Student: The target is a putative bacterial endonuclease: MYTVYTIYSEKFNKIYIGQTENIERRMIEHNNGLLSVYSKRYRPWELVYTEEYPTRAEAMKREKQLKSQKGREFIWNLIRQKYQQ

The starting minibinder is: SEAEERRRRARAAIRRLGEEVKRLLAAGDESPRTDRMIEILMNLYDHLEFDDYLEEIIQKAEAILQ

Tutor: All structures and binding effects here are computed and would need confirming by experiment.

Student: Binder L25, in helix 1, rests against target R41. Would ordering L25N give me a better predicted binder?

Tutor: Yes, a better one is expected, and it becomes the parent sequence. Asparagine hydrogen-bonds to the backbone of target Y38, probably a better use of this spot than leaning on an arginine.

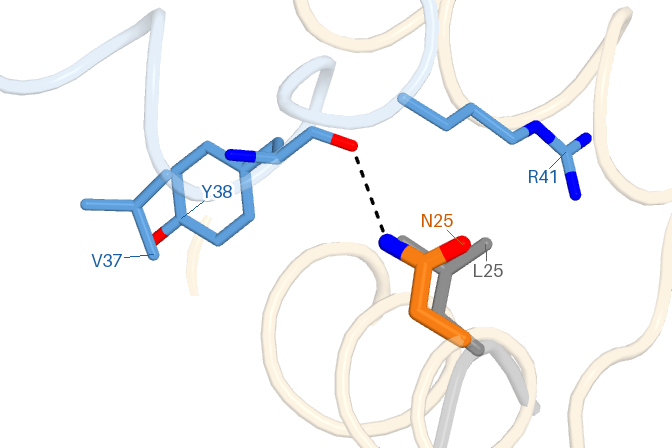
L25N near target V37, Y38 and R41, with the old side chain gray, the new orange and target residues blue. Only one of the repeated predictions is pictured each time, with dashes for its possible hydrogen bonds; a bond that most other predictions lack is treated as absent in the text.

Student: Binder K22, also in helix 1, touches target Y38. Is K22F predicted to bind more tightly or loosely than the parent sequence?

Tutor: Neither; modelled affinity is about the same, so lysine stays. The ring finds no lasting target contact.

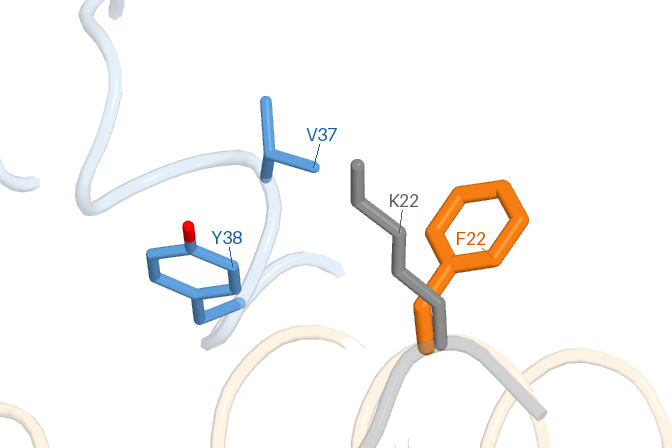
K22F beside target V37 and Y38.

Student: In helix 2, binder M42 touches target Y16 and H30, with a backbone hydrogen bond to Y16. True or false: M42F strengthens predicted binding.

Tutor: True, computed binding improves, and the change is kept. Phenylalanine preserves those contacts and adds target L35 and S39, though binder I38 loses S39. The ring seems to fill this pocket more fully.

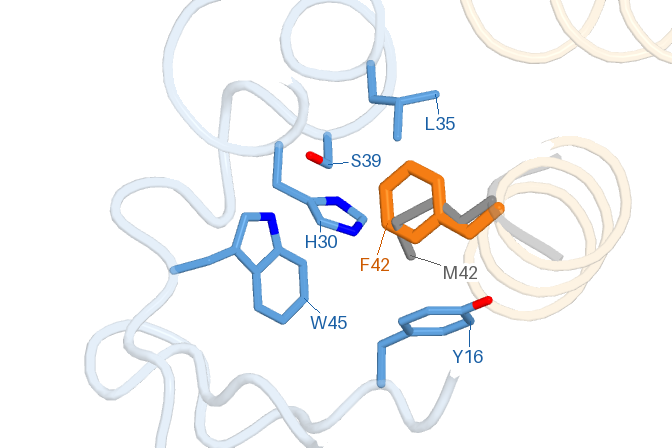
M42F among target Y16, H30, L35, S39 and W45.

Student: Binder K22 touches target Y38; binder E39 touches target Y16 and pairs with R72; binder Y45 lies against target R26, E29, L34 and L35, hydrogen-bonding to E29. Would ordering K22L, E39T and Y45F together improve predicted binding?

Tutor: No, a far worse binder is predicted, so the parent sequence stands. No reliable pose emerges. Losing the salt bridge or the tyrosine hydroxyl could matter, but this round cannot separate the changes.

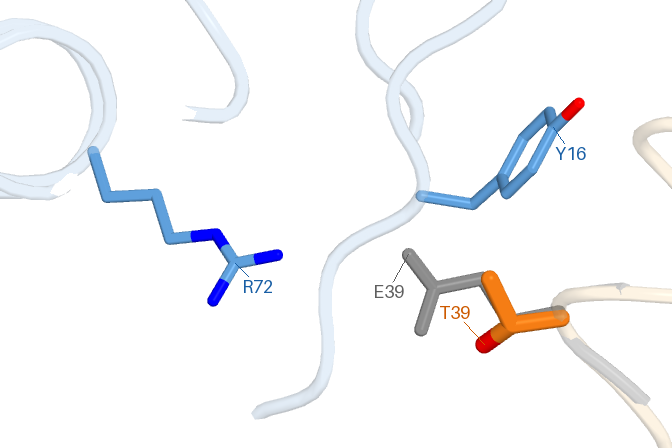
E39T near target Y16 and R72, with the variant laid onto the parent's pose.

Student: Binder D52, in a loop, forms a salt bridge with target R56 and touches M60. Is D52E, combined with K22L and Y45F, predicted to be tighter or looser?

Tutor: Far looser in the prediction, with no dependable pose, and it is dropped. Both failed combinations share K22L and Y45F, which casts suspicion on them without isolating either.

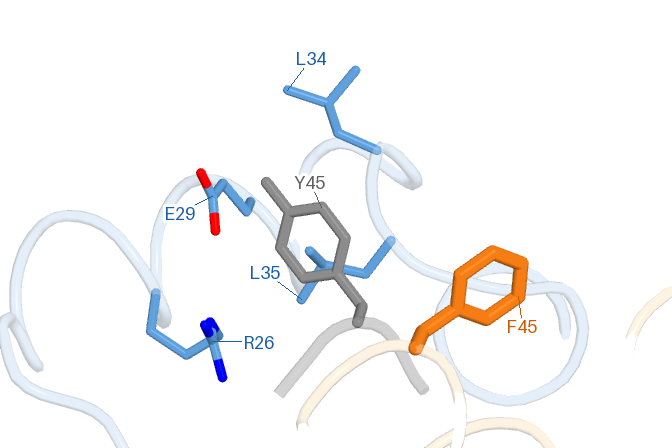
Y45F beside target R26, E29, L34 and L35.

Student: Binder N43, in helix 2, hydrogen-bonds to target K67 and, through its backbone, to Y16. True or false: N43D strengthens predicted binding.

Tutor: False; computed binding is essentially unchanged, and the parent sequence stays. Aspartate gains a salt bridge with target K67 and another hydrogen bond to Y16, but repulsion from nearby target E63 may cancel the benefit.

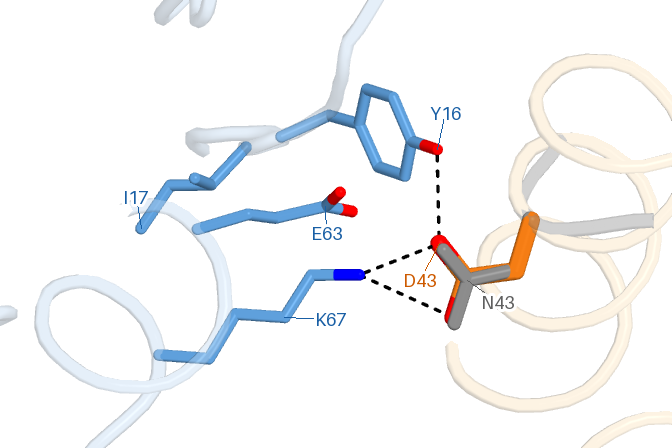
N43D among target Y16, I17, E63 and K67.

Student: Binder F42 nestles among target Y16, H30, L35 and S39. Would ordering F42D give me a better predicted binder?

Tutor: No, a far worse one is expected, so phenylalanine remains. The variant cannot be placed with confidence. A short, charged side chain probably leaves this pocket underfilled and is costly to strip of water.

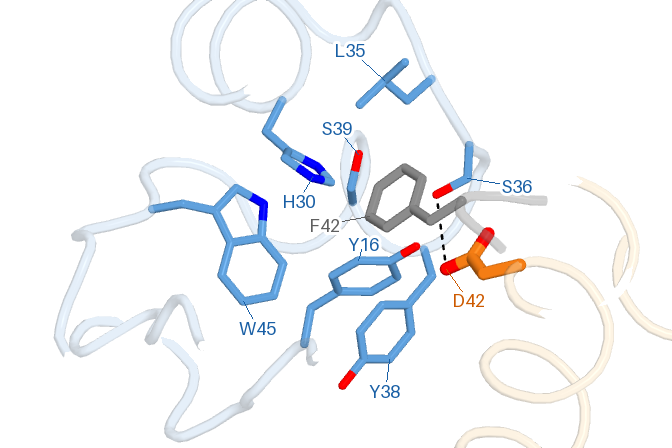
F42D amid target Y16, H30, L35, S39 and W45.

Student: Binder D46 hydrogen-bonds to target Y5, Y16 and the Q19 backbone, and pairs with R26. Binder H47 touches target Q19 and hydrogen-bonds to R56 and E63, while binder F50 meets target Y2, E21 and R56. Do D46Y, H47R and F50H together tighten or loosen predicted binding?

Tutor: They loosen modelled binding greatly and are discarded. There is no trustworthy pose, though larger residues at 46 and 47 plausibly disrupt a closely fitted polar network.

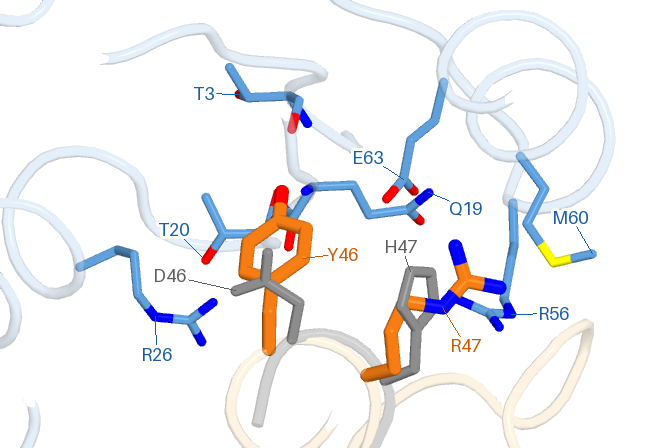
D46Y and H47R, overlaid on the parent's pose, near target Q19, R26, R56 and E63.

Student: Binder G18, in helix 1, only grazes target Y38. True or false: G18Y strengthens predicted binding.

Tutor: False; computed binding gets weaker, so glycine stays. Tyrosine does reach target Y38, but binder K22 loses that contact and binder Y45 loses target L34. The added bulk appears to displace its neighbours.

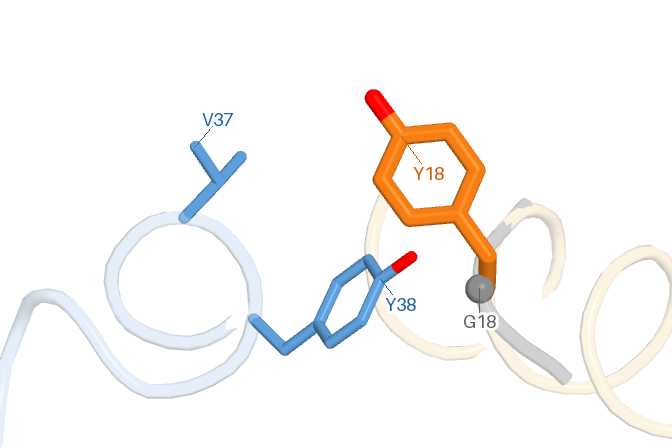
G18Y beside target V37 and Y38.

Student: Binder D52 pairs with target R56 and touches M60. Would ordering D52V give me a better predicted binder?

Tutor: No, a worse one is predicted, and aspartate stays. Valine makes no stable target contact. The binder's F50 backbone gains a hydrogen bond to target R56, apparently too little to replace what is lost.

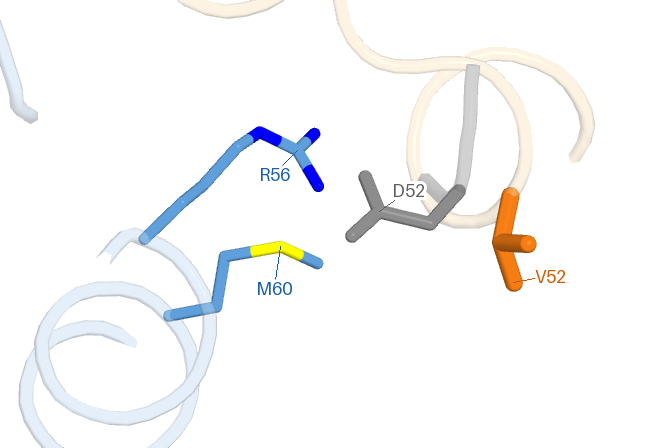
D52V near target R56 and M60.

Student: Binder G18 skims target Y38, binder D52 pairs with target R56, and binder Y53 rests on target M60 and K64. Is the G18D, D52G and Y53F variant predicted to be tighter or looser?

Tutor: Much looser, as modelled, so it is set aside. D18 touches target Y38 and F53 keeps the tyrosine's partners, but G52 loses the salt bridge. Binder E30, E39 and Y45 also lose target R41, R72 and R26, respectively, so the damage may be distributed.

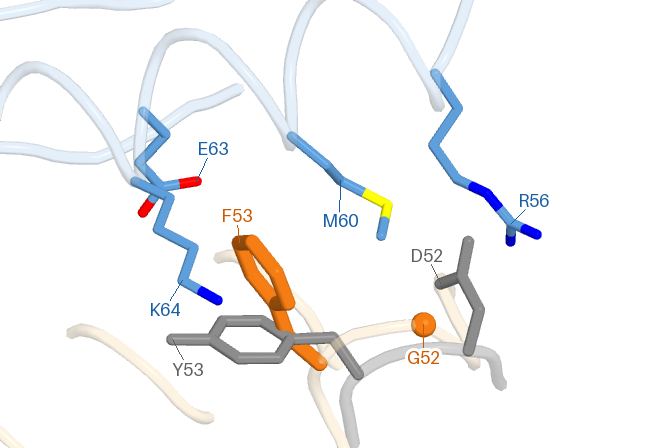
Y53F and D52G near target R56, M60, E63 and K64.

Student: Binder K22 touches target Y38, binder Y45 hydrogen-bonds to target E29, and binder D46 links target Y5, Y16, Q19 and R26. True or false: combining K22E, Y45M and D46N strengthens predicted binding.

Tutor: False; expected binding gets far weaker, and none is kept. E22 still touches target Y38, but M45 loses target E29 and R26, and N46 loses target Y5, Q19 and the salt bridge. Backbone bonds from binder F42 and N43 to target Y16 vanish too, suggesting helix 2 sits less snugly.

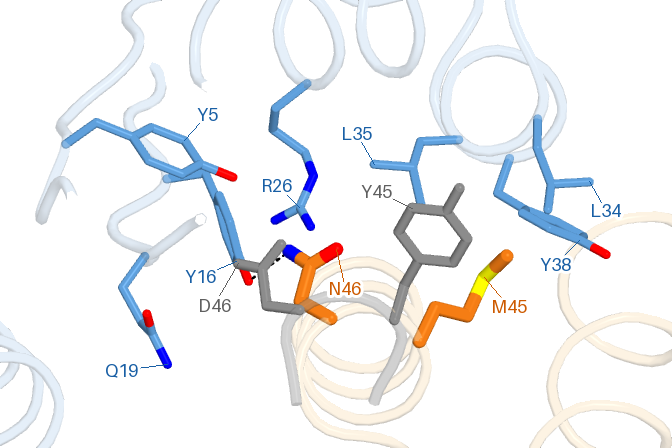
D46N and Y45M among target Y5, Y16, Q19, R26, L34 and L35.

Student: Binder E39, in helix 2, touches target Y16 and pairs with R72. Would ordering E39R give me a better predicted binder?

Tutor: No, an equivalent one is predicted, so the parent sequence holds. Arginine merely brushes target Y16, while binder N43 gains a hydrogen bond to it. The R72 salt bridge seems dispensable.

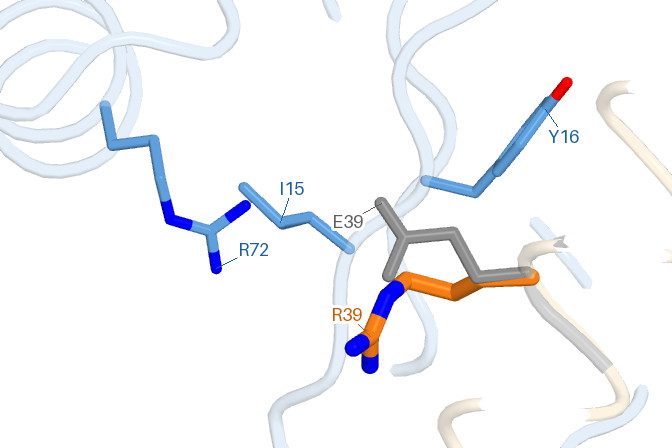
E39R near target I15, Y16 and R72.

Student: Binder G18 grazes target Y38, binder L41 leans on it, and binder F42 fills the pocket by target H30. Is G18Y with L41Y and F42I predicted to be tighter or looser?

Tutor: Far looser by computation, and it is rejected. With no convincing pose, crowding around target Y38 and a poorer pocket fit are only guesses.

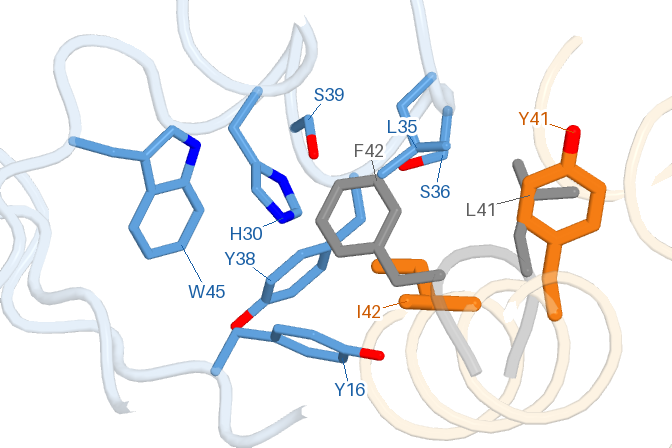
F42I and L41Y near target Y16, H30, L35 and Y38.

Student: Binder F50, in the loop, contacts target Y2, E21 and R56. True or false: F50D strengthens predicted binding.

Tutor: False; modelled binding is essentially unchanged, and phenylalanine stays. Aspartate has no persistent partner, and binder H47 and D52 lose their bonds to target R56. Binder N43 gains one to target Y16, but the contacts don't really explain this tolerance.

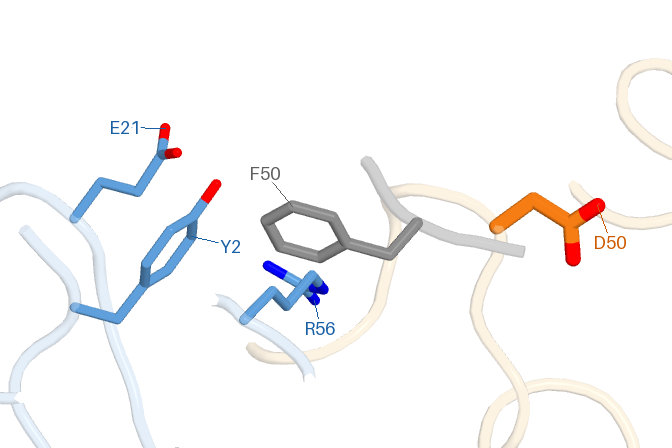
F50D beside target Y2, E21 and R56.

Student: Binder K22 touches target Y38, binder E39 meets target Y16 and R72, and binder N43 bonds to target Y16 and K67. Would ordering K22L, E39T and N43D together give me a better predicted binder?

Tutor: Yes, a better one is expected, and all three are kept. L22 covers target V37 and Y38, T39 retains target Y16, and D43 adds packing and a hydrogen bond to Y16, plus a salt bridge with target K67. No single change can be credited, as N43D alone is neutral. Success with K22L and E39T does point toward Y45F in the earlier failures.

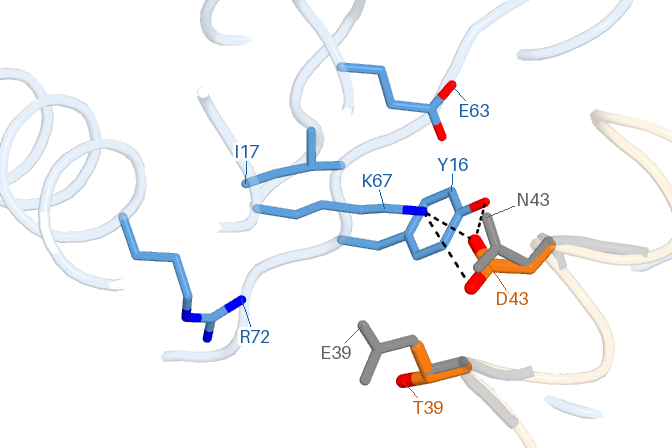
N43D and E39T among target Y16, I17, E63, K67 and R72.

Student: Which design is best overall?

Tutor: The one carrying K22L, L25N, E39T, M42F and N43D, predicted to bind far better than the start, with a confidently modelled interface: SEAEERRRRARAAIRRLGEEVLRLNAAGDESPRTDRMITILFDLYDHLEFDDYLEEIIQKAEAILQ

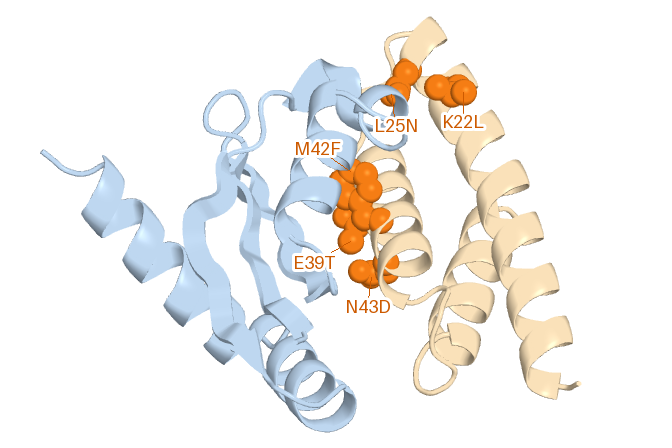
The final complex, target pale blue and binder pale orange, with side chains that differ from the start as orange spheres.

Student: What does this target want from a binder?

Tutor: The predictions favor an interface centred on binder helix 2, with phenylalanine at 42 in the pocket beside target Y16 and H30. Single changes also support asparagine at 25, bonding to the target's Y38 backbone, and aspartate at 52, facing target R56.

Combined changes suggest, less firmly, keeping the binder's Y45 and its polar D46 and H47, and using leucine at 22 with threonine at 39 and aspartate at 43. Binder positions 22, 39 and 50 tolerate some variety. Avoid a negative charge at 42, a bulky ring at 18, a nonpolar replacement at 52, and combinations that disturb the hydrogen bonds around 45 to 47.